# A nanobody against a Myxococcota DUF4398 protein, mutation by mutation

The surface this nanobody covers in the models is a long loop of the target together with a neighbouring stretch of helix near its C-terminus. The target is a DUF4398 domain-containing protein from Myxococcota, and the sequence here may be just one domain of it.

Target: MPRRHRHRSFLPLVLVALAAAGCAKGPNKNDLYMEGMQIEGDAERGPCKLHYAEGQDAAALSGDQVATCLLRTKEALAKYDEAAAAGLDDVDFQKVRARAKERVERLEAMVAQVRKMERGME

Starting nanobody (VHH): EVQLVESGGGLVQAGGSLGLSCSASGLSVGFSRNGWYRQAPGKQREFVARILMLGPTEYADTVKGRFTISRDNAKNTVYLQMNSLKPEDTAVYYCSSINLGGQTYWGQGTLVTVSS

Every structure and every verdict on binding below is computed, not measured. Numbering runs sequentially along each chain, not by an antibody scheme. A script picks the mutations and applies them to the parent sequence, meaning the best design so far. Residues belong to the nanobody unless marked as the target's.

## The three CDR loops

The starting nanobody has no reliable modelled position on the target, so its residues have no contacts to report. The first variant is G30→T/F31→Y in CDR1 plus I98→D in CDR3. With these in place, predicted binding falls. The variant cannot be placed reliably either, so no contact tells us whether the added polarity is responsible.

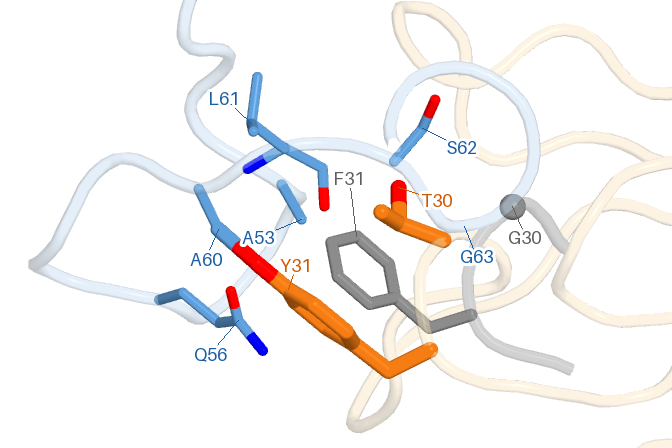
F31→Y and G30→T with target Q56, L61 and S62; close-ups show old side chains in gray, new ones in orange and target residues in blue. Only one of the repeated predictions is pictured each time, with dashes for its possible hydrogen bonds; a bond that most other predictions lack is treated as absent in the text.

S28→G/F31→L/R33→K/G55→H reworks CDR1 and gives a CDR2 glycine a side chain. It is likely a setback. The set removes both an aromatic ring and a guanidinium group, but with the docking still uncertain, neither loss can be blamed.

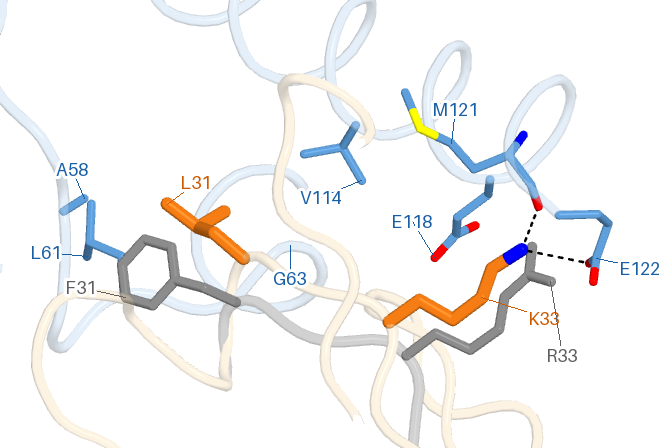
F31→L and R33→K with target L61, G63, E118 and M121.

G26→T/L54→V/L100→I puts a β-branched residue into each CDR. Under these mutations, binding to the target is predicted to be worse. Branching next to the backbone limits the shapes a loop can take, although there is no dependable complex in which to check that idea.

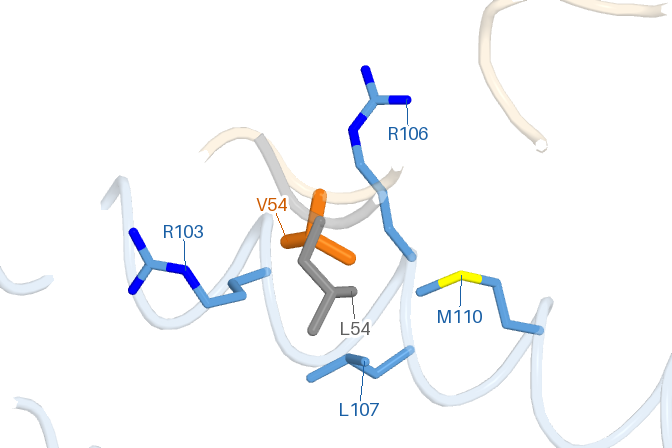
L54→V with target R103, R106, L107 and M110, the old binder overlaid on the new pose.

Next comes S28→Y/R33→H/L52→G/L100→Q, which adds rings to CDR1 and removes a leucine from each of the other loops. Its effect on the target interaction: probable impairment. Losing hydrophobic surface could matter, but the binding mode remains unresolved.

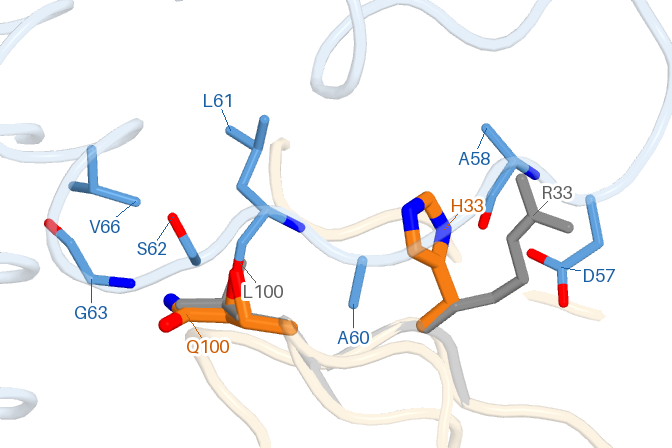
R33→H and L100→Q with target A60, L61 and V66, the old binder overlaid on the new pose.

L27→R/L52→Y/M53→N makes hydrophobic positions in CDR1 and CDR2 more polar. With this set in place, modelled binding drops. There are again no trustworthy contacts to explain why.

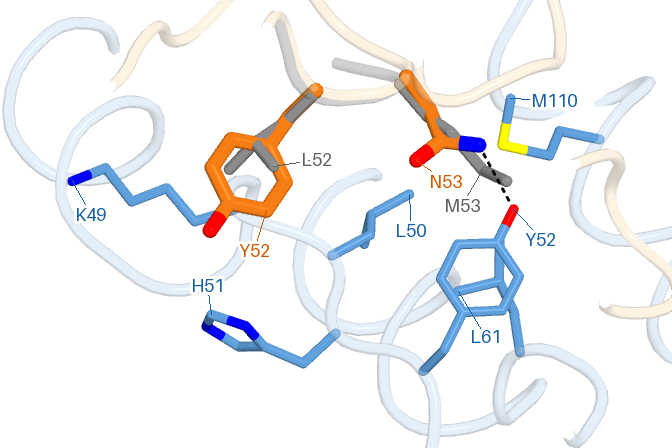
M53→N and L52→Y with target H51, Y52, L61 and M110, the old binder overlaid on the new pose.

G26→L/S28→H/L100→H adds bulk early in CDR1 and puts an imidazole in CDR3. This is likely a step backward, for reasons the uncertain model cannot show. The starting design is still the parent sequence.

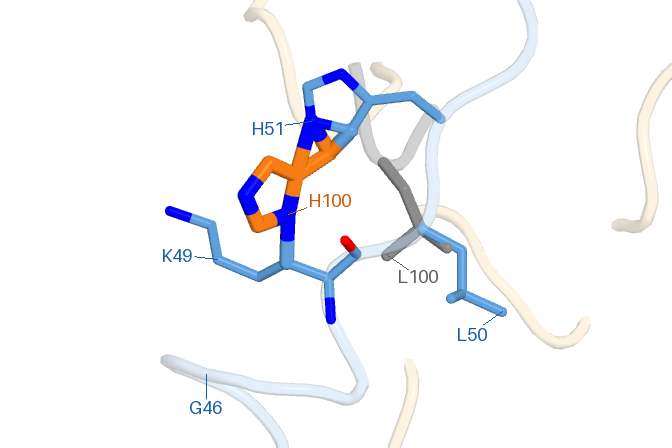
L100→H with target K49, L50 and H51, the old binder overlaid on the new pose.

S28→P/M53→I/L54→I introduces a proline in CDR1 and adjacent isoleucines in CDR2. Under these mutations, predicted binding is better, and all three are carried forward.

The nanobody now settles into a defined position. I53 lies against target V114 and E118, and its backbone hydrogen-bonds to that glutamate. I54 nestles among target G63, V111, V114 and R115, while P28 only grazes target Q56. The isoleucines plausibly suit the valines on this helix face, and proline may stiffen CDR1, but their contributions cannot be separated.

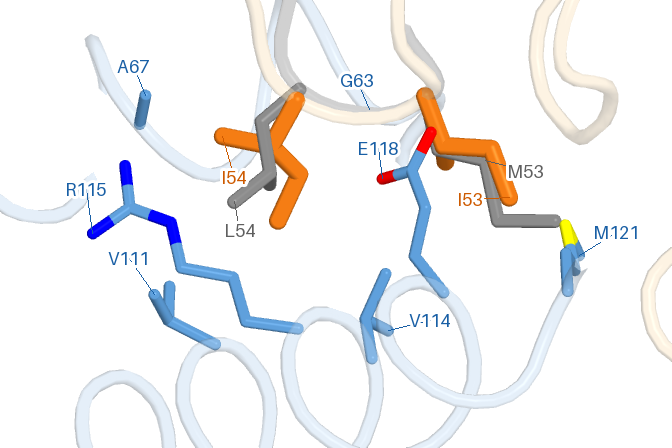
L54→I and M53→I with target G63, V111, V114, R115 and E118.

## The target helix around E118

P28→K/F31→L/R33→N is confined to CDR1. In the parent sequence, P28 brushes target Q56 and F31 rests on target L61 and S62. R33 lies against target E118 and M121, forming a salt bridge with the glutamate and a hydrogen bond to its backbone.

The verdict against this target: probable impairment. The defined binding mode disappears. Asparagine may be too short to reach target E118, and leucine lacks the broad face of a phenyl ring.

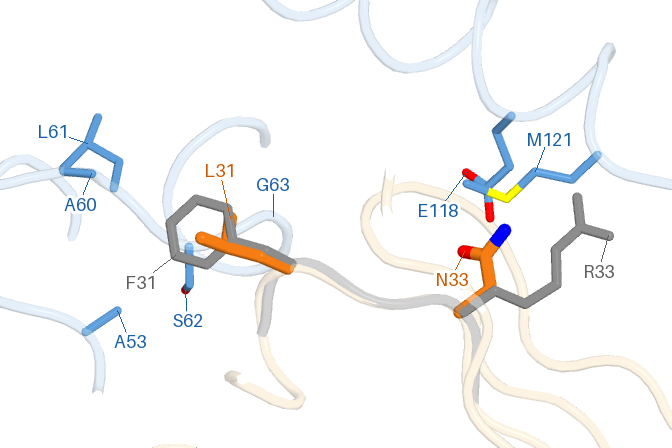
F31→L and R33→N with target L61, S62, E118 and M121, the variant superposed on the earlier design's pose.

F31→T/L52→F/I54→A/I98→V changes residues across the interface. F31 meets the target loop, L52 leans on target E118, I54 covers target V111 and V114, and I98 touches target M121. With these mutations in place, predicted binding falls sharply, and no reliable complex remains. Shrinking positions 31, 54 and 98 probably leaves gaps, while the larger F52 could crowd the helix.

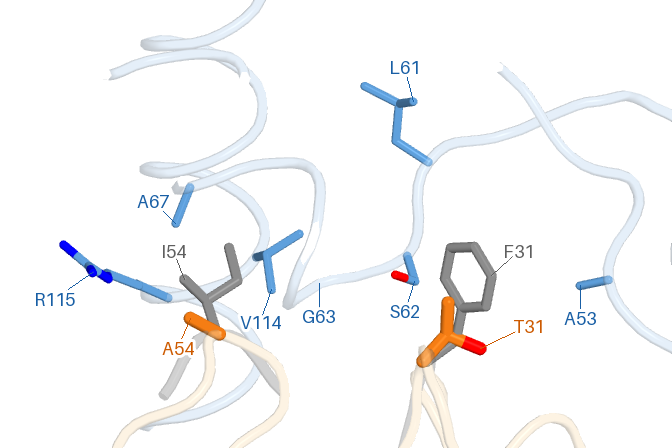
I54→A and F31→T with target L61, S62, V114 and R115, the variant superposed on the earlier design's pose.

P28→D/R33→F/I54→L/Q103→E replaces the proline near target Q56, the arginine paired with target E118 and the isoleucine on target V111 and V114. Q103 has no lasting contact. The set is likely a major setback, and the docking becomes uncertain. Phenylalanine's side chain cannot hydrogen-bond to the glutamate, and the added negative charge may be unwelcome near an acidic site.

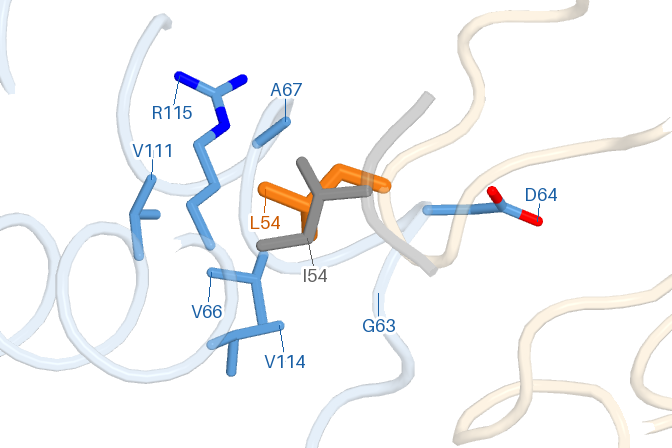
I54→L with target G63, V111, V114 and R115, the variant superposed on the earlier design's pose.

R33→Q/P56→S/I98→R exchanges the salt-bridging arginine for a neutral amide and the isoleucine on target M121 for an arginine. P56 makes no consistent contact. Under these mutations, binding is predicted to be far better, and this variant becomes the parent sequence.

Q33 hydrogen-bonds to target E118 and fits against target M117 and M121. R98 also lies on target M117, while S56 has no steady partner. The contacts shift elsewhere too: P28 picks up target A60, F31 gains target G63 and V66, and I54 gives up its packing against target G63, V111 and V114.

My reading is that glutamine keeps a polar link to the glutamate while letting CDR1 sit more snugly, and that arginine's long aliphatic stem suits methionine. No single mutation can take the credit, but the salt bridge is dispensable in this modelled combination.

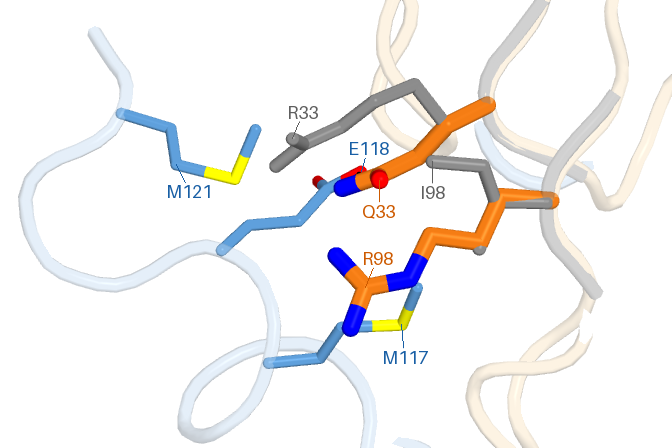
R33→Q and I98→R with target M117, E118 and M121, the old binder overlaid on the new pose.

Q33→T/I53→M/I54→L/L100→I shortens the glutamine at target E118, restores the original CDR2 pair and alters the leucine on target Q113, V114 and M117. By now I53 sits against target G63, V114 and E118, with backbone hydrogen bonds to target D64 and E118. The backbone of I54 also bonds to target E118.

The result on this target: probable severe impairment, with no convincing placement left. Threonine may lack the reach of glutamine, and since the other swaps stay hydrophobic, any harm from them would probably come from shape.

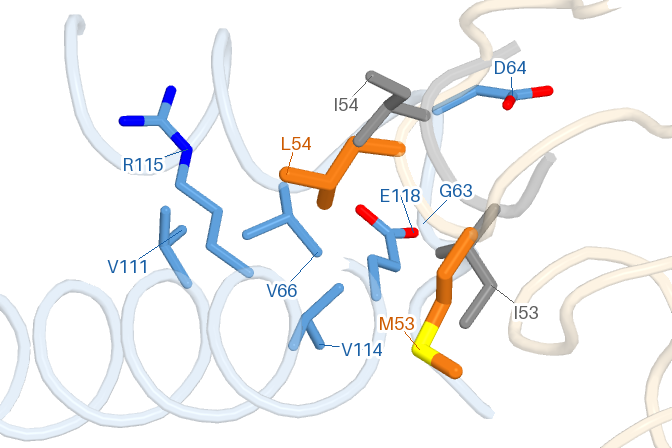
I53→M and I54→L with target G63, D64, V114 and E118.

L52→M/I54→K/L100→I changes the leucine on target E118 and M121, the isoleucine whose backbone bonds to that glutamate, and the leucine on target Q113, V114 and M117. With these in place, expected binding falls steeply and the complex is no longer well defined. A lysine near the glutamate is not enough to offset whatever is lost. L100→I is shared with the previous variant, which makes its branching a suspect, although it is never tested alone.

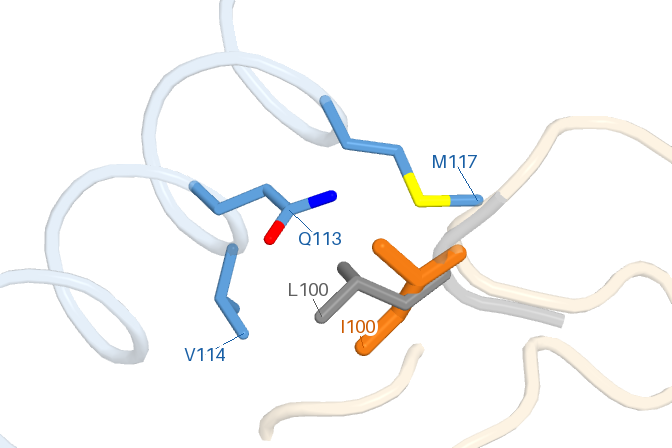
L100→I with target Q113, V114 and M117, the variant superposed on the earlier design's pose.

## The target loop and its junction with the helix

G30→S/E58→D/G101→N/T104→Q spans all three CDRs. G30 shares a backbone hydrogen bond with target G63, E58 touches target E122, and neither CDR3 residue has a steady contact. This set is likely an improvement, and all four mutations join the parent sequence.

S30 keeps the bond to target G63, adds one to the backbone of target L61 and rests against target H51. D58 no longer holds target E122, and N101 and Q104 find no lasting partners. A small hydroxyl group is well suited to an exposed loop backbone, so serine offers the most visible explanation, though the others may act indirectly.

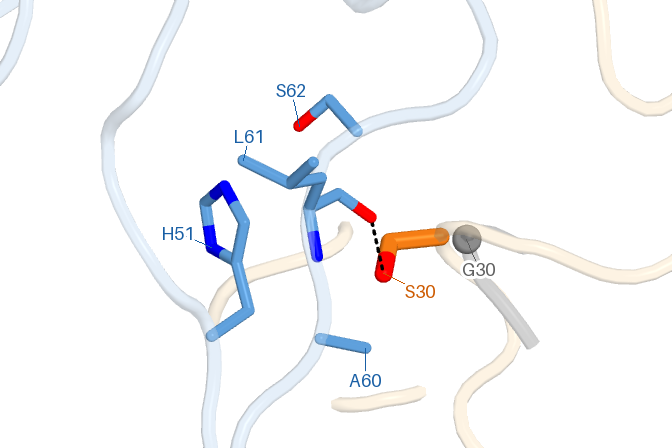
G30→S with target H51, A60, L61 and S62.

In G26→H/I53→K/L100→V, the outgoing glycine pairs backbone to backbone with target E54. I53 bridges the target's loop and helix, and L100 now lies on target Q113 and V114. Under these mutations, predicted binding is much worse, and the nanobody loses its settled position. Lysine probably puts a charge against target V114 where a hydrophobe fits better, valine may fall short of the helix, and histidine could disturb the backbone pairing.

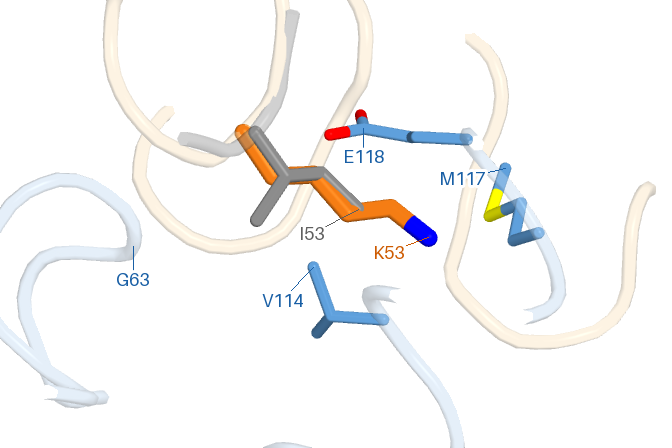
I53→K with target G63, V114, M117 and E118, the variant superposed on the earlier design's pose.

R50→K/G55→R/S56→Y/R98→Y mostly concerns light contacts. R50, G55 and S56 skim target M121, D64 and E122 respectively, while R98 lies along target M117. The effect on binding: probable heavy impairment. No new contacts can be trusted, and the old ones explain little. Bulky replacements may crowd the rim, or CDR2 may need glycine's flexibility to turn.

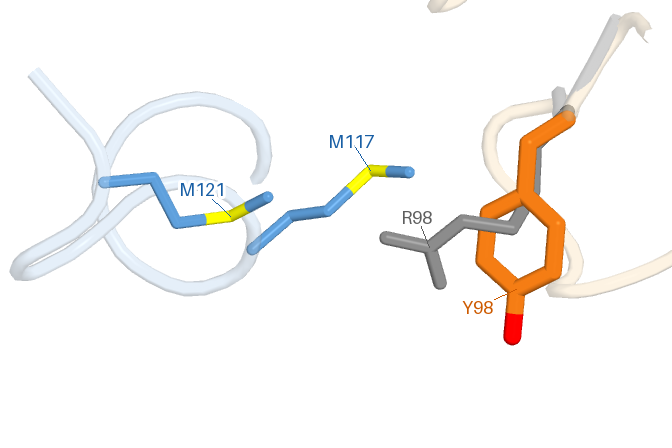
R98→Y with target M117 and M121, the variant superposed on the earlier design's pose.

S30→L/F31→E/N99→E replaces the serine bonded to the target loop and an asparagine that just reaches target M117. It also replaces the phenyl ring now seated among target L61, S62, G63, V66, M110 and V114. With this set in place, computed binding drops a long way, leaving no credible docking. A carboxylate in that largely nonpolar pocket should be costly to strip of water, and leucine cannot make serine's side-chain hydrogen bond.

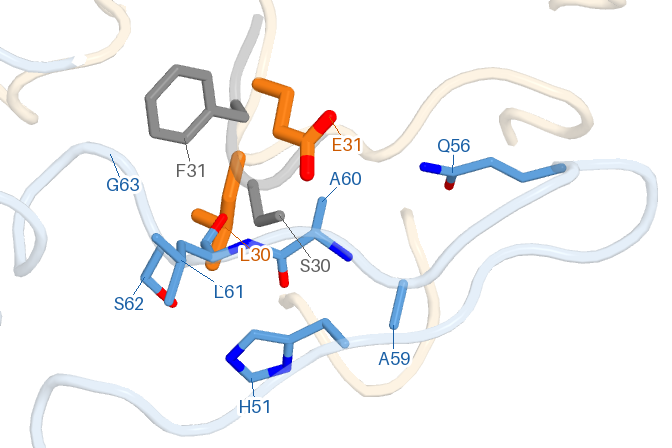
F31→E and S30→L with target H51, L61, S62 and G63, the variant superposed on the earlier design's pose.

L27→R/F31→H/R50→M/I54→H alters that same ring and the isoleucine whose backbone bonds to target E118. L27 only brushes target A53 and Q56, as R50 does target M121. The variant is likely a large setback, and its orientation is unresolved. Histidine keeps a ring at position 31 but may be too small and polar for the pocket, though any of the other mutations could contribute.

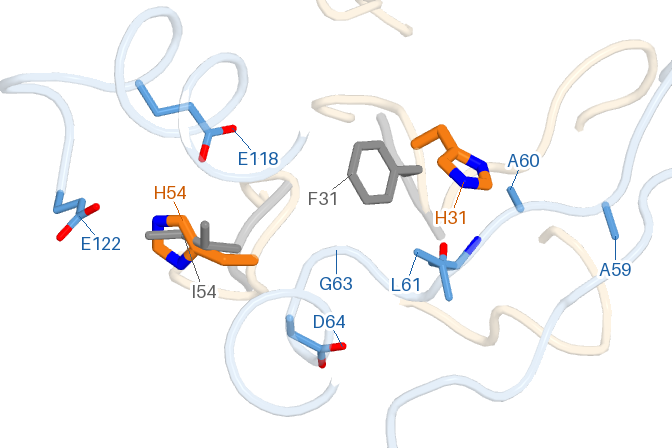
F31→H and I54→H with target L61, G63, D64 and E118, the variant superposed on the earlier design's pose.

## The interface as a whole

The best design carries S28→P/G30→S/R33→Q/M53→I/L54→I/P56→S/E58→D/I98→R/G101→N/T104→Q. It is predicted to bind far better than the start, with moderate confidence in the modelled interface.

Final nanobody: EVQLVESGGGLVQAGGSLGLSCSASGLPVSFSQNGWYRQAPGKQREFVARILIIGSTDYADTVKGRFTISRDNAKNTVYLQMNSLKPEDTAVYYCSSRNLNGQQYWGQGTLVTVSS

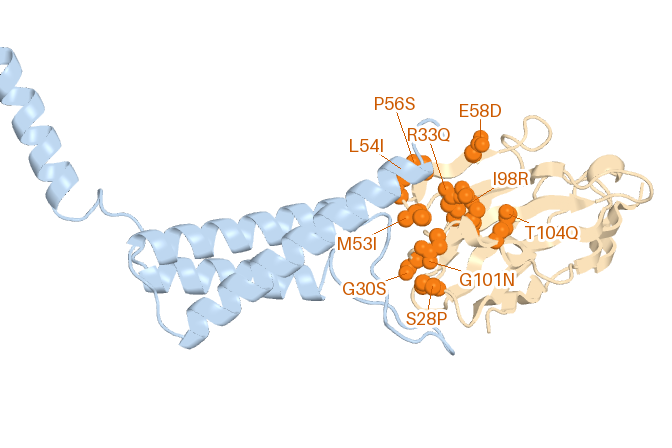
The whole final complex, with the target in pale blue, the binder in pale orange and side chains that differ from the start as orange spheres.

The predictions favor a binder that holds the target's loop and helix together, using hydrophobic side chains where they meet. F31 and I53 each span target G63 and V114, and L100 covers target Q113 and V114. Along the loop, they favor compact residues: G26 pairing with the backbone of target E54, P28 on target Q56 and A60, and S30 bonding to target L61 and G63. The framework joins in, with N73 at target H51 and S62, and N76 at target A53.

On the helix, the favored design meets target E118 with hydrogen bonds from a long neutral amide, Q33, and from the backbone of I53 and I54. L52 and R98 supply side chains that can lie against target M121 and M117 respectively.

The things to avoid are less certain, because every mutation comes with others. The predictions disfavor sets that make position 31 smaller or more polar, put a short or aromatic side chain at 33, introduce lysine at 53 or 54, or replace G26, G55 or L100. Even swaps between similar hydrophobes deserve caution, since this surface appears to select for shape as well as chemistry.